The target is the DUF732 domain-containing protein of Mycobacterium talmoniae: MRLANLLAPLVGLGVTLASPAHATGPTDTEFLHTLDQAQITYTSPDAAISYAQRVCQALDDDKPDKDILSLMISDNPTLLEWQAGAFLGASVAAYCPQHNR

The starting antibody Fv, with each chain numbered sequentially: VH: EVQLQESGAELMKPGASVKISCKATGYDLTDYIMEWIKQRPGHSLEWIGEIDLKYGLTYYNEKVKGKVTFTADASSNTAYMQLSSLTSEDSAVYYCARYWLGDSYWGQGTTLTVSS VL: DIELTQSPATLSVTPGDSVSLSCRASQSILFLLHWYQQKSHESPRLLIKYADDLDSGIPSRFSGSGSGTDFTLSINSVETEDFGVYFCQQAHNAPKTFGGGTKLDIK

The two are predicted to dock like this:
Amino acid sequence: MRLANLLAPLVGLGVTLASPAHATGPTDTEFLHTLDQAQITYTSPDAAISYAQRVCQALDDDKPDKDILSLMISDNPTLLEWQAGAFLGASVAAYCPQHNR
Amino acid sequence: EVQLQESGAELMKPGASVKISCKATGYDLTDYIMEWIKQRPGHSLEWIGEIDLKYGLTYYNEKVKGKVTFTADASSNTAYMQLSSLTSEDSAVYYCARYWLGDSYWGQGTTLTVSS
Amino acid sequence: DIELTQSPATLSVTPGDSVSLSCRASQSILFLLHWYQQKSHESPRLLIKYADDLDSGIPSRFSGSGSGTDFTLSINSVETEDFGVYFCQQAHNAPKTFGGGTKLDIK
């Protein structure tokens, strides 16, 4: 799993008002907003949500949180550690709250 | 052995600028995050921000945006923090710290005094 | 910004006592909390990373626990070299804020 554009430079704020109705619910909107606040860029909303679901699957498979954090940074070497932490926390809150701790 | 040697104490006047250095030995500066932390007398530690030289990434605490600039010189293995438009609130000890995945090593601190 | 509240502000003990220091976050920071010790006129020293991982060279009388919002640093049988100030720091969001510190004093 790769977030190829996770750390892409931010471009034009507000230029792409993607339809929030494209299969995106309030949970997805809140998740993506958290990523934007952490300055995490992504190829598309679906790519970010898909990666979050893979994070949740790894947690369901009992992969340690620290290993997941390490893998995110290894896969995306321009991702700062606190950005990876914010992504992990947002993923849990949105898509696997049973892992919230 | 990893060591971070900071520049010596500075006595500055309000409105001036100062550049604090942090020379790294025992490792390549570009392989780790360098963080900067402020500690005013009687106050807790305050995170100023961080720089990742390998990828050209910087992040500043919003509270210091416009006051602080991080730079580095890979050839001398030295990181720098510049503070501009100094006021008495800038009087503090300033630390550089190497950070990577929870591990940190700290410089000895640089005391900055801003006095009329 | 994520606020870290440390309690108590000061803790007076006799060497040999066991103590627990609290750090509470204003929102979940998962496991992304570090503990530091700072002695008078010294730089902070890393004790525990990621809530419960004891740093290399730190005595085993130190331990950490917690996740989410409530974290604890425990010291079994305090020794005289343990007196100083203890800070927690979160690494979950920028700015990577610190707690206000707990001063551990000799009684």

Every structure and binding call here comes from prediction rather than measurement.

## Trial 1

Problem: Light L30 rests against target L88 and G89, while light H92 touches target G85 and hydrogen-bonds to its backbone. Good or bad for binding: light L30W with H92A?

Solution: Good, by prediction, and the pair becomes the baseline. Light W30 keeps the leucine's partners and adds target V92 and R101, while light A92 forms a backbone hydrogen bond with target A86. The broad indole probably covers this patch better, though neither swap is tested alone.

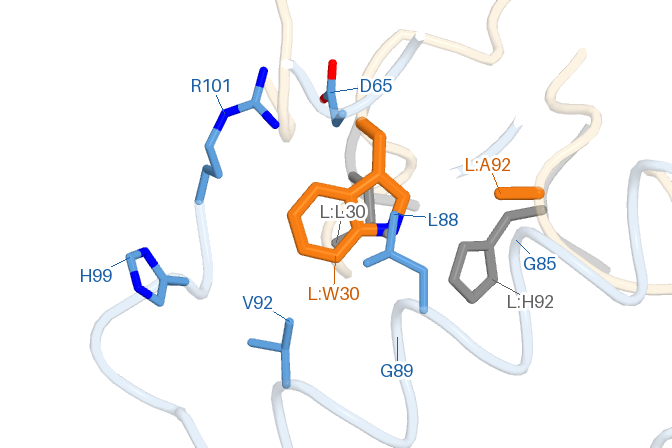
Light L30W and H92A near target G85, L88 and V92, with old side chains gray, new ones orange and target residues blue. Dashes in these pictures mark polar contacts in a single prediction; some don't hold up in repeat predictions, and the text doesn't count them.

## Trial 2

Problem: Light W30 covers target L88, G89, V92 and R101, and light A92 bonds to the backbone of target A86. Quick check on light W30V with A92L: gain, loss, or wash?

Solution: A large predicted loss. The binder cannot be placed reliably, so contacts offer no explanation. Valine may be too short to span the indole's patch.

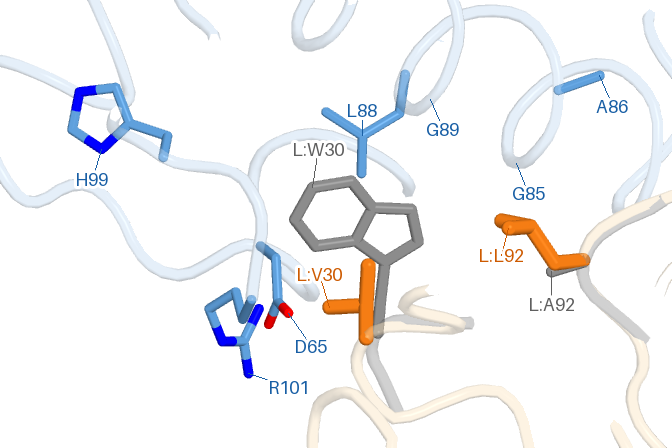
Light W30V and A92L, overlaid on the earlier pose, near target A86, L88 and G89.

## Trial 3

Problem: Starting from those same contacts, does light W30L with A92F disrupt association with the target?

Solution: Yes, predicted association is badly disrupted. Light L30 reaches only target L88, and light F92 lies against target G85 and G89. The new ring apparently cannot offset the coverage lost at light 30.

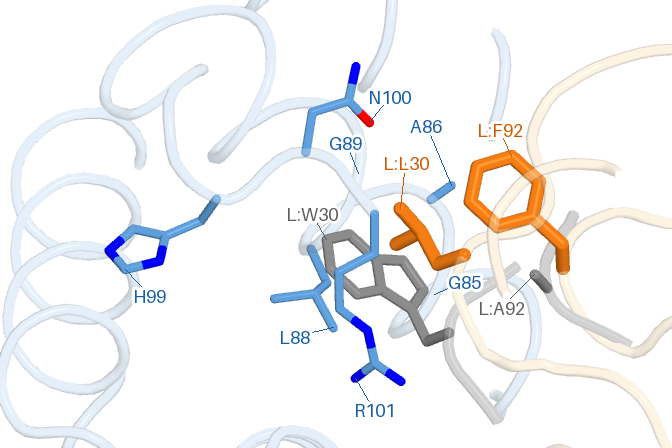
Light W30L and A92F beside target G85, L88 and G89.

## Trial 4

Problem: Heavy T58 has no lasting partner, and light A92 meets target A86 through the backbone. Does heavy T58I with light A92Y render the binder less effective?

Solution: No, it is predicted to be more effective, and both swaps join the baseline. Light Y92 settles against target G85, while heavy I58 stays unengaged. Elsewhere, heavy W100 meets target I73 and light D53 gains a salt bridge to target K66. Glycine leaves a helix surface open to a flat ring, which may explain the gain, although the heavy swap could contribute.

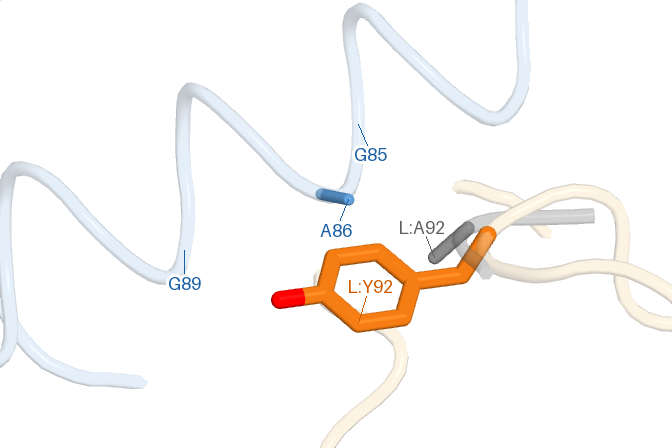
Light A92Y beside target G85, A86 and G89.

## Trial 5

Problem: Heavy Y59 leans on target W82, light W30 now spans target D65, L88, G89, V92 and R101, and light A91 grazes target E81 and W82. Good or bad for binding: heavy Y59T with light W30Q and A91N?

Solution: Very bad, by prediction. No dependable pose emerges. Trading two contacting rings for smaller polar groups plausibly removes too much packing surface.

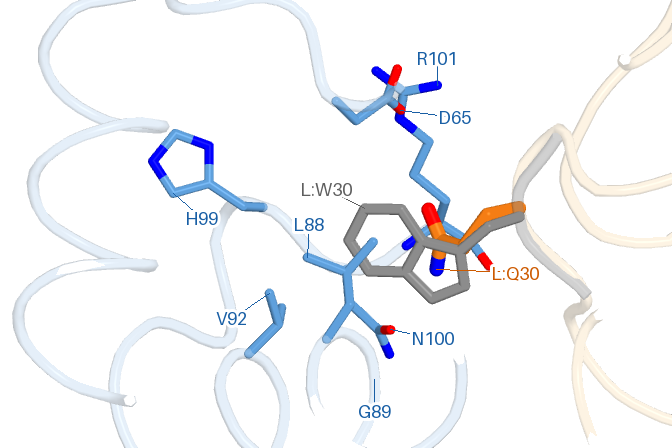
Light W30Q, overlaid on the earlier pose, near target L88, V92 and R101.

## Trial 6

Problem: Heavy L57 contacts target T78 and L80, and light S28 hydrogen-bonds to the backbone of target R101. Heavy L57V with light S28W: gain, loss, or wash?

Solution: A large computed loss. Both positions keep their partners, and light W28 adds packing against target N100 and R101. However, light W30 loses target R101, and light L32 loses target E81. The second indole may displace its neighbors, or valine may fit more loosely.

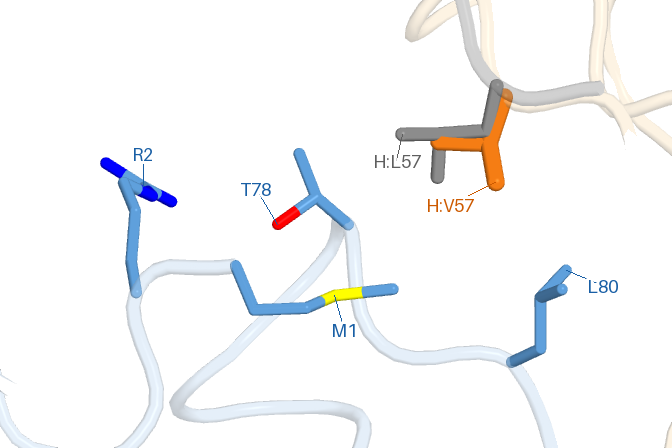
Heavy L57V beside target T78 and L80.

## Trial 7

Problem: Heavy Y99 touches and hydrogen-bonds to target E81, while light F31 lies across target D65, K66 and L69. Does heavy Y99E with light F31V disrupt association?

Solution: Yes, severely in the prediction. Heavy E99 holds no consistent contact, and light V31 retains only target D65. Target E81 probably repels the new carboxylate, and valine lacks the ring's reach.

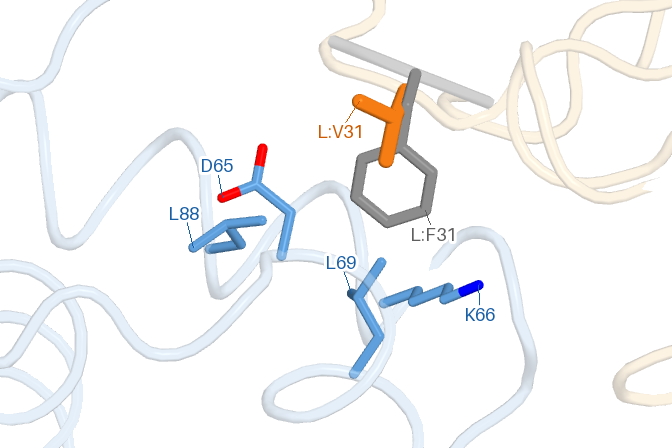
Light F31V beside target D65, K66 and L69.

## Trial 8

Problem: Light W30 covers the patch around target L88, and light D53 forms a salt bridge with target K66. Does light W30R with D53W render the binder less effective?

Solution: Yes, it is predicted to be far less effective. Its placement is uncertain, but tryptophan cannot keep the salt bridge, and arginine likely suits a partly hydrophobic patch beside target R101 poorly.

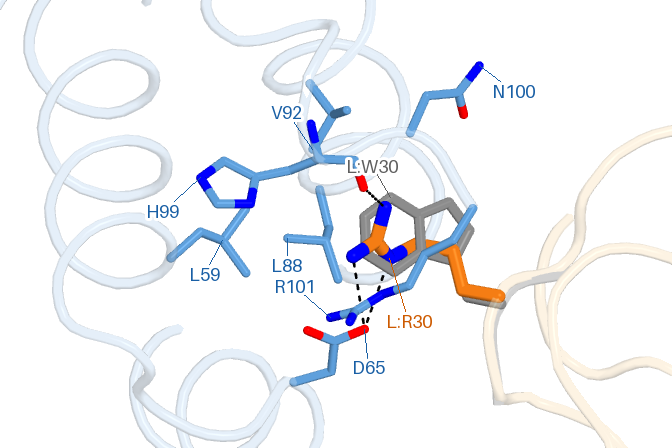
Light W30R near target L88, V92 and R101.

## Trial 9

Problem: Heavy Y59 contacts target W82, heavy Y99 engages target E81, and light F31 covers target D65, K66 and L69. Good or bad for binding: heavy Y59A and Y99W with light F31W?

Solution: Very bad, as modelled. Heavy A59 loses target W82, and heavy W99 keeps a hydrogen bond to target E81 without the packing. Light W31 retains its partners and adds a hydrogen bond to target D65. The lost heavy-chain packing seems to outweigh that addition.

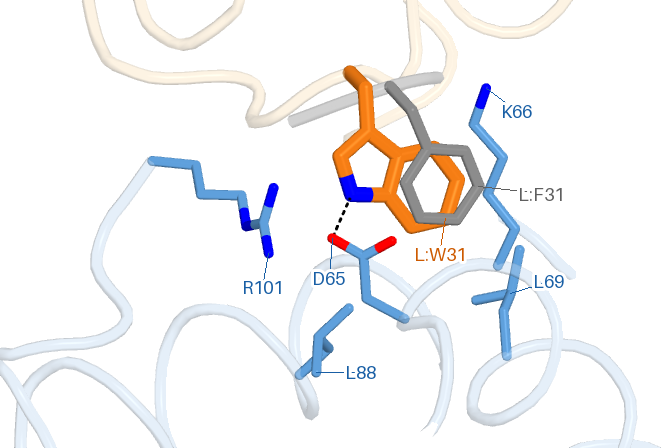
Light F31W beside target D65, K66 and L69.

## Trial 10

Problem: Light L32 touches target L69 and E81, while light Y50 both contacts and hydrogen-bonds to target K66 and E81. Quick check on light L32R with Y50F: gain, loss, or wash?

Solution: A large predicted loss, with a different pose. Light R32 hydrogen-bonds to target S70 and meets target L71 and S74, while light F50 sits against target D67. Losing the hydroxyl while adding a long charged side chain may unseat the arrangement around target E81.

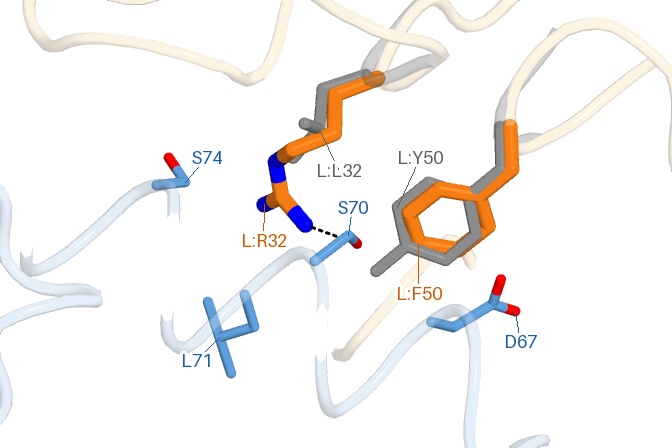
Light L32R and Y50F near target D67, S70, L71 and S74, with the old binder overlaid on the new pose.

## Trial 11

Problem: Light W30 covers target L88 and its surroundings, and light K96 only brushes target E81 and W82. Does light W30L with K96Y disrupt association?

Solution: Yes, predicted association is greatly disrupted, leaving no trustworthy pose to interpret. Leucine offers less surface, and the lysine's charge near target E81 may matter despite its slight contact.

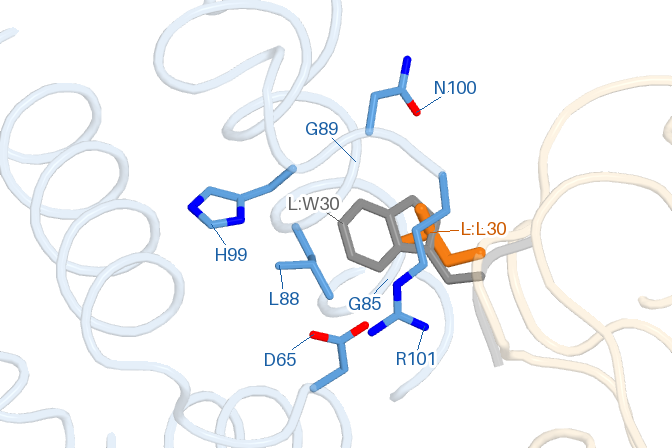
Light W30L near target L88, G89 and R101.

## Trial 12

Problem: Heavy L57 touches target T78 and L80, and light W30 spans target D65, L88, G89, V92 and R101. Does heavy L57I with light W30L render the binder less effective?

Solution: Yes, less effective by prediction, though the drop is milder than in the previous trial. Heavy I57 keeps both partners, but light L30 holds only target L88 and G89. With such a conservative heavy swap, the missing indole is the likelier cause.

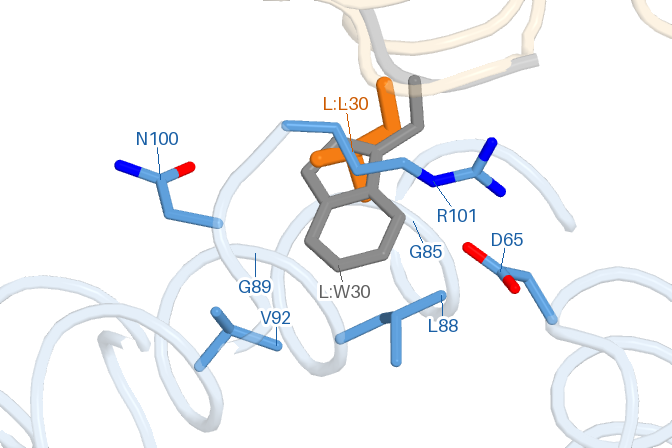
Light W30L beside target L88, G89 and V92.

## Trial 13

Problem: Heavy Y55 rests on target P77 and T78, and light L32 on target L69 and E81. Good or bad for binding: heavy Y55D with light L32Q?

Solution: Very bad for predicted binding. Heavy D55 meets target M1 instead, heavy L57 loses target T78 and L80, and light Q32 keeps only target L69. A small carboxylate probably cannot replace a ring against proline, loosening the hold on this target loop.

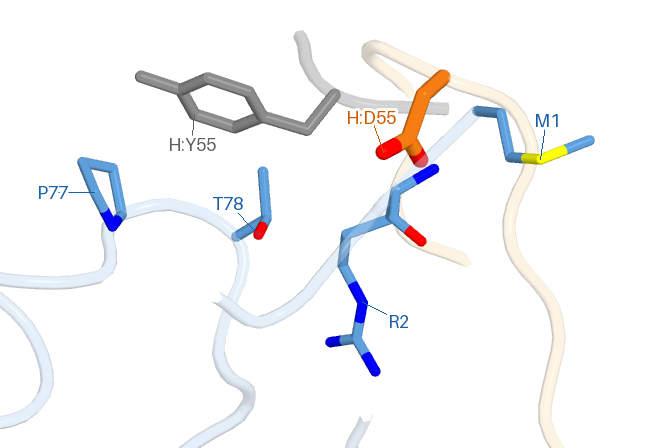
Heavy Y55D near target M1, P77 and T78.

## Trial 14

Problem: Light F31 lies across target D65, K66 and L69, and light Y92 against target G85. Light F31D with Y92R: gain, loss, or wash?

Solution: A large computed loss, with no convincing placement. Charged side chains are presumably poor substitutes for rings lying against these helical surfaces.

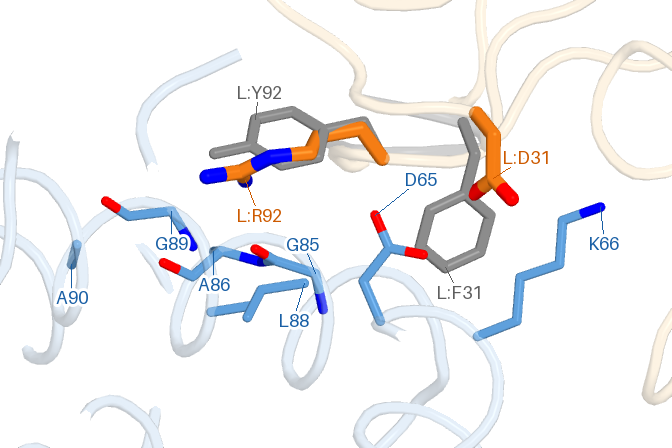
Light F31D and Y92R, overlaid on the earlier pose, near target D65, K66 and G85.

## Trial 15

Problem: Heavy D28 and D52 have no regular partners, and heavy L101 skims target S70, I73 and E81. Do heavy D28S, D52L and L101K disrupt association?

Solution: No, predicted association is promoted, and all three are kept. Heavy K101 hydrogen-bonds to target S70, heavy L52 grazes target P77, and heavy S28 remains unengaged, while heavy W100 loses target I73. The new bond may help, as may a less negative binder facing target E81, but the contributions cannot be separated.

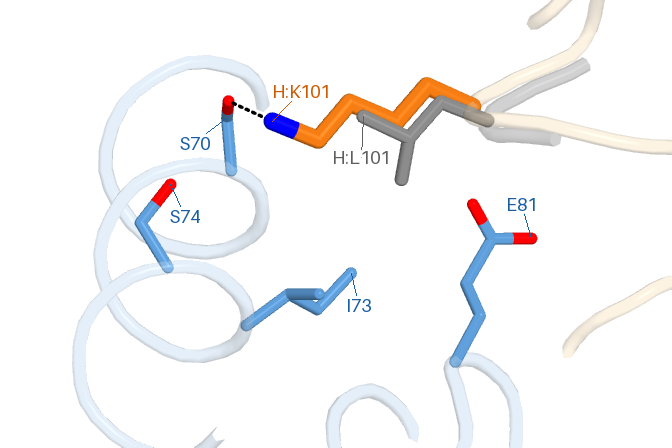
Heavy L101K beside target S70, I73 and E81.

## What the target wants

The best design comes from trial 15 and is predicted to bind far better than the start. It carries heavy D28S, D52L, T58I and L101K, with light L30W and H92Y.

Its sequence is: VH: EVQLQESGAELMKPGASVKISCKATGYSLTDYIMEWIKQRPGHSLEWIGEILLKYGLIYYNEKVKGKVTFTADASSNTAYMQLSSLTSEDSAVYYCARYWKGDSYWGQGTTLTVSS VL: DIELTQSPATLSVTPGDSVSLSCRASQSIWFLLHWYQQKSHESPRLLIKYADDLDSGIPSRFSGSGSGTDFTLSINSVETEDFGVYFCQQAYNAPKTFGGGTKLDIK

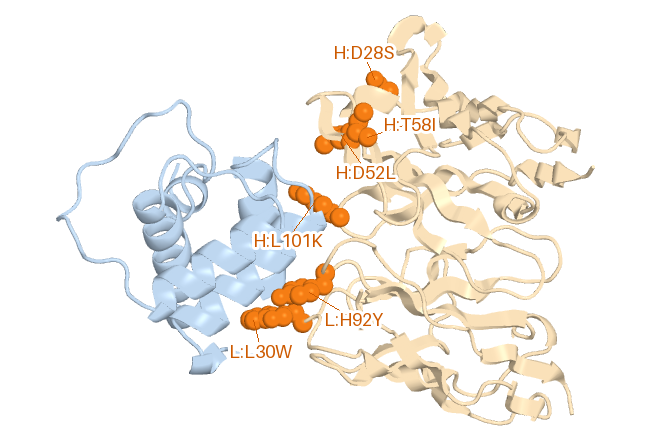
The final complex, with the target pale blue, the binder pale orange and side chains that differ from the start as orange spheres.

The predictions favor broad rings against the target's helices: light W30 over target L88, G89 and V92, light F31 across target D65, K66 and L69, and light Y92 over target G85, A86 and G89. They also favor keeping heavy Y55 and L57 on the target loop from P77 to L80, heavy Y59 against target W82, and nonpolar light L32 against target L69.

Around this packing, the favored design places matched polar groups. Heavy Y99 and light Y50 hydrogen-bond to target E81, heavy E50 to target W82, and heavy K101 to target S70, while light D52 and D53 form salt bridges with target K66.

Because every trial combines swaps, preferences at single positions remain inferences. Still, the predictions disfavor shrinking the contacting rings, replacing them with charges, facing target E81 with another acid, or giving up existing packing for a new contact elsewhere.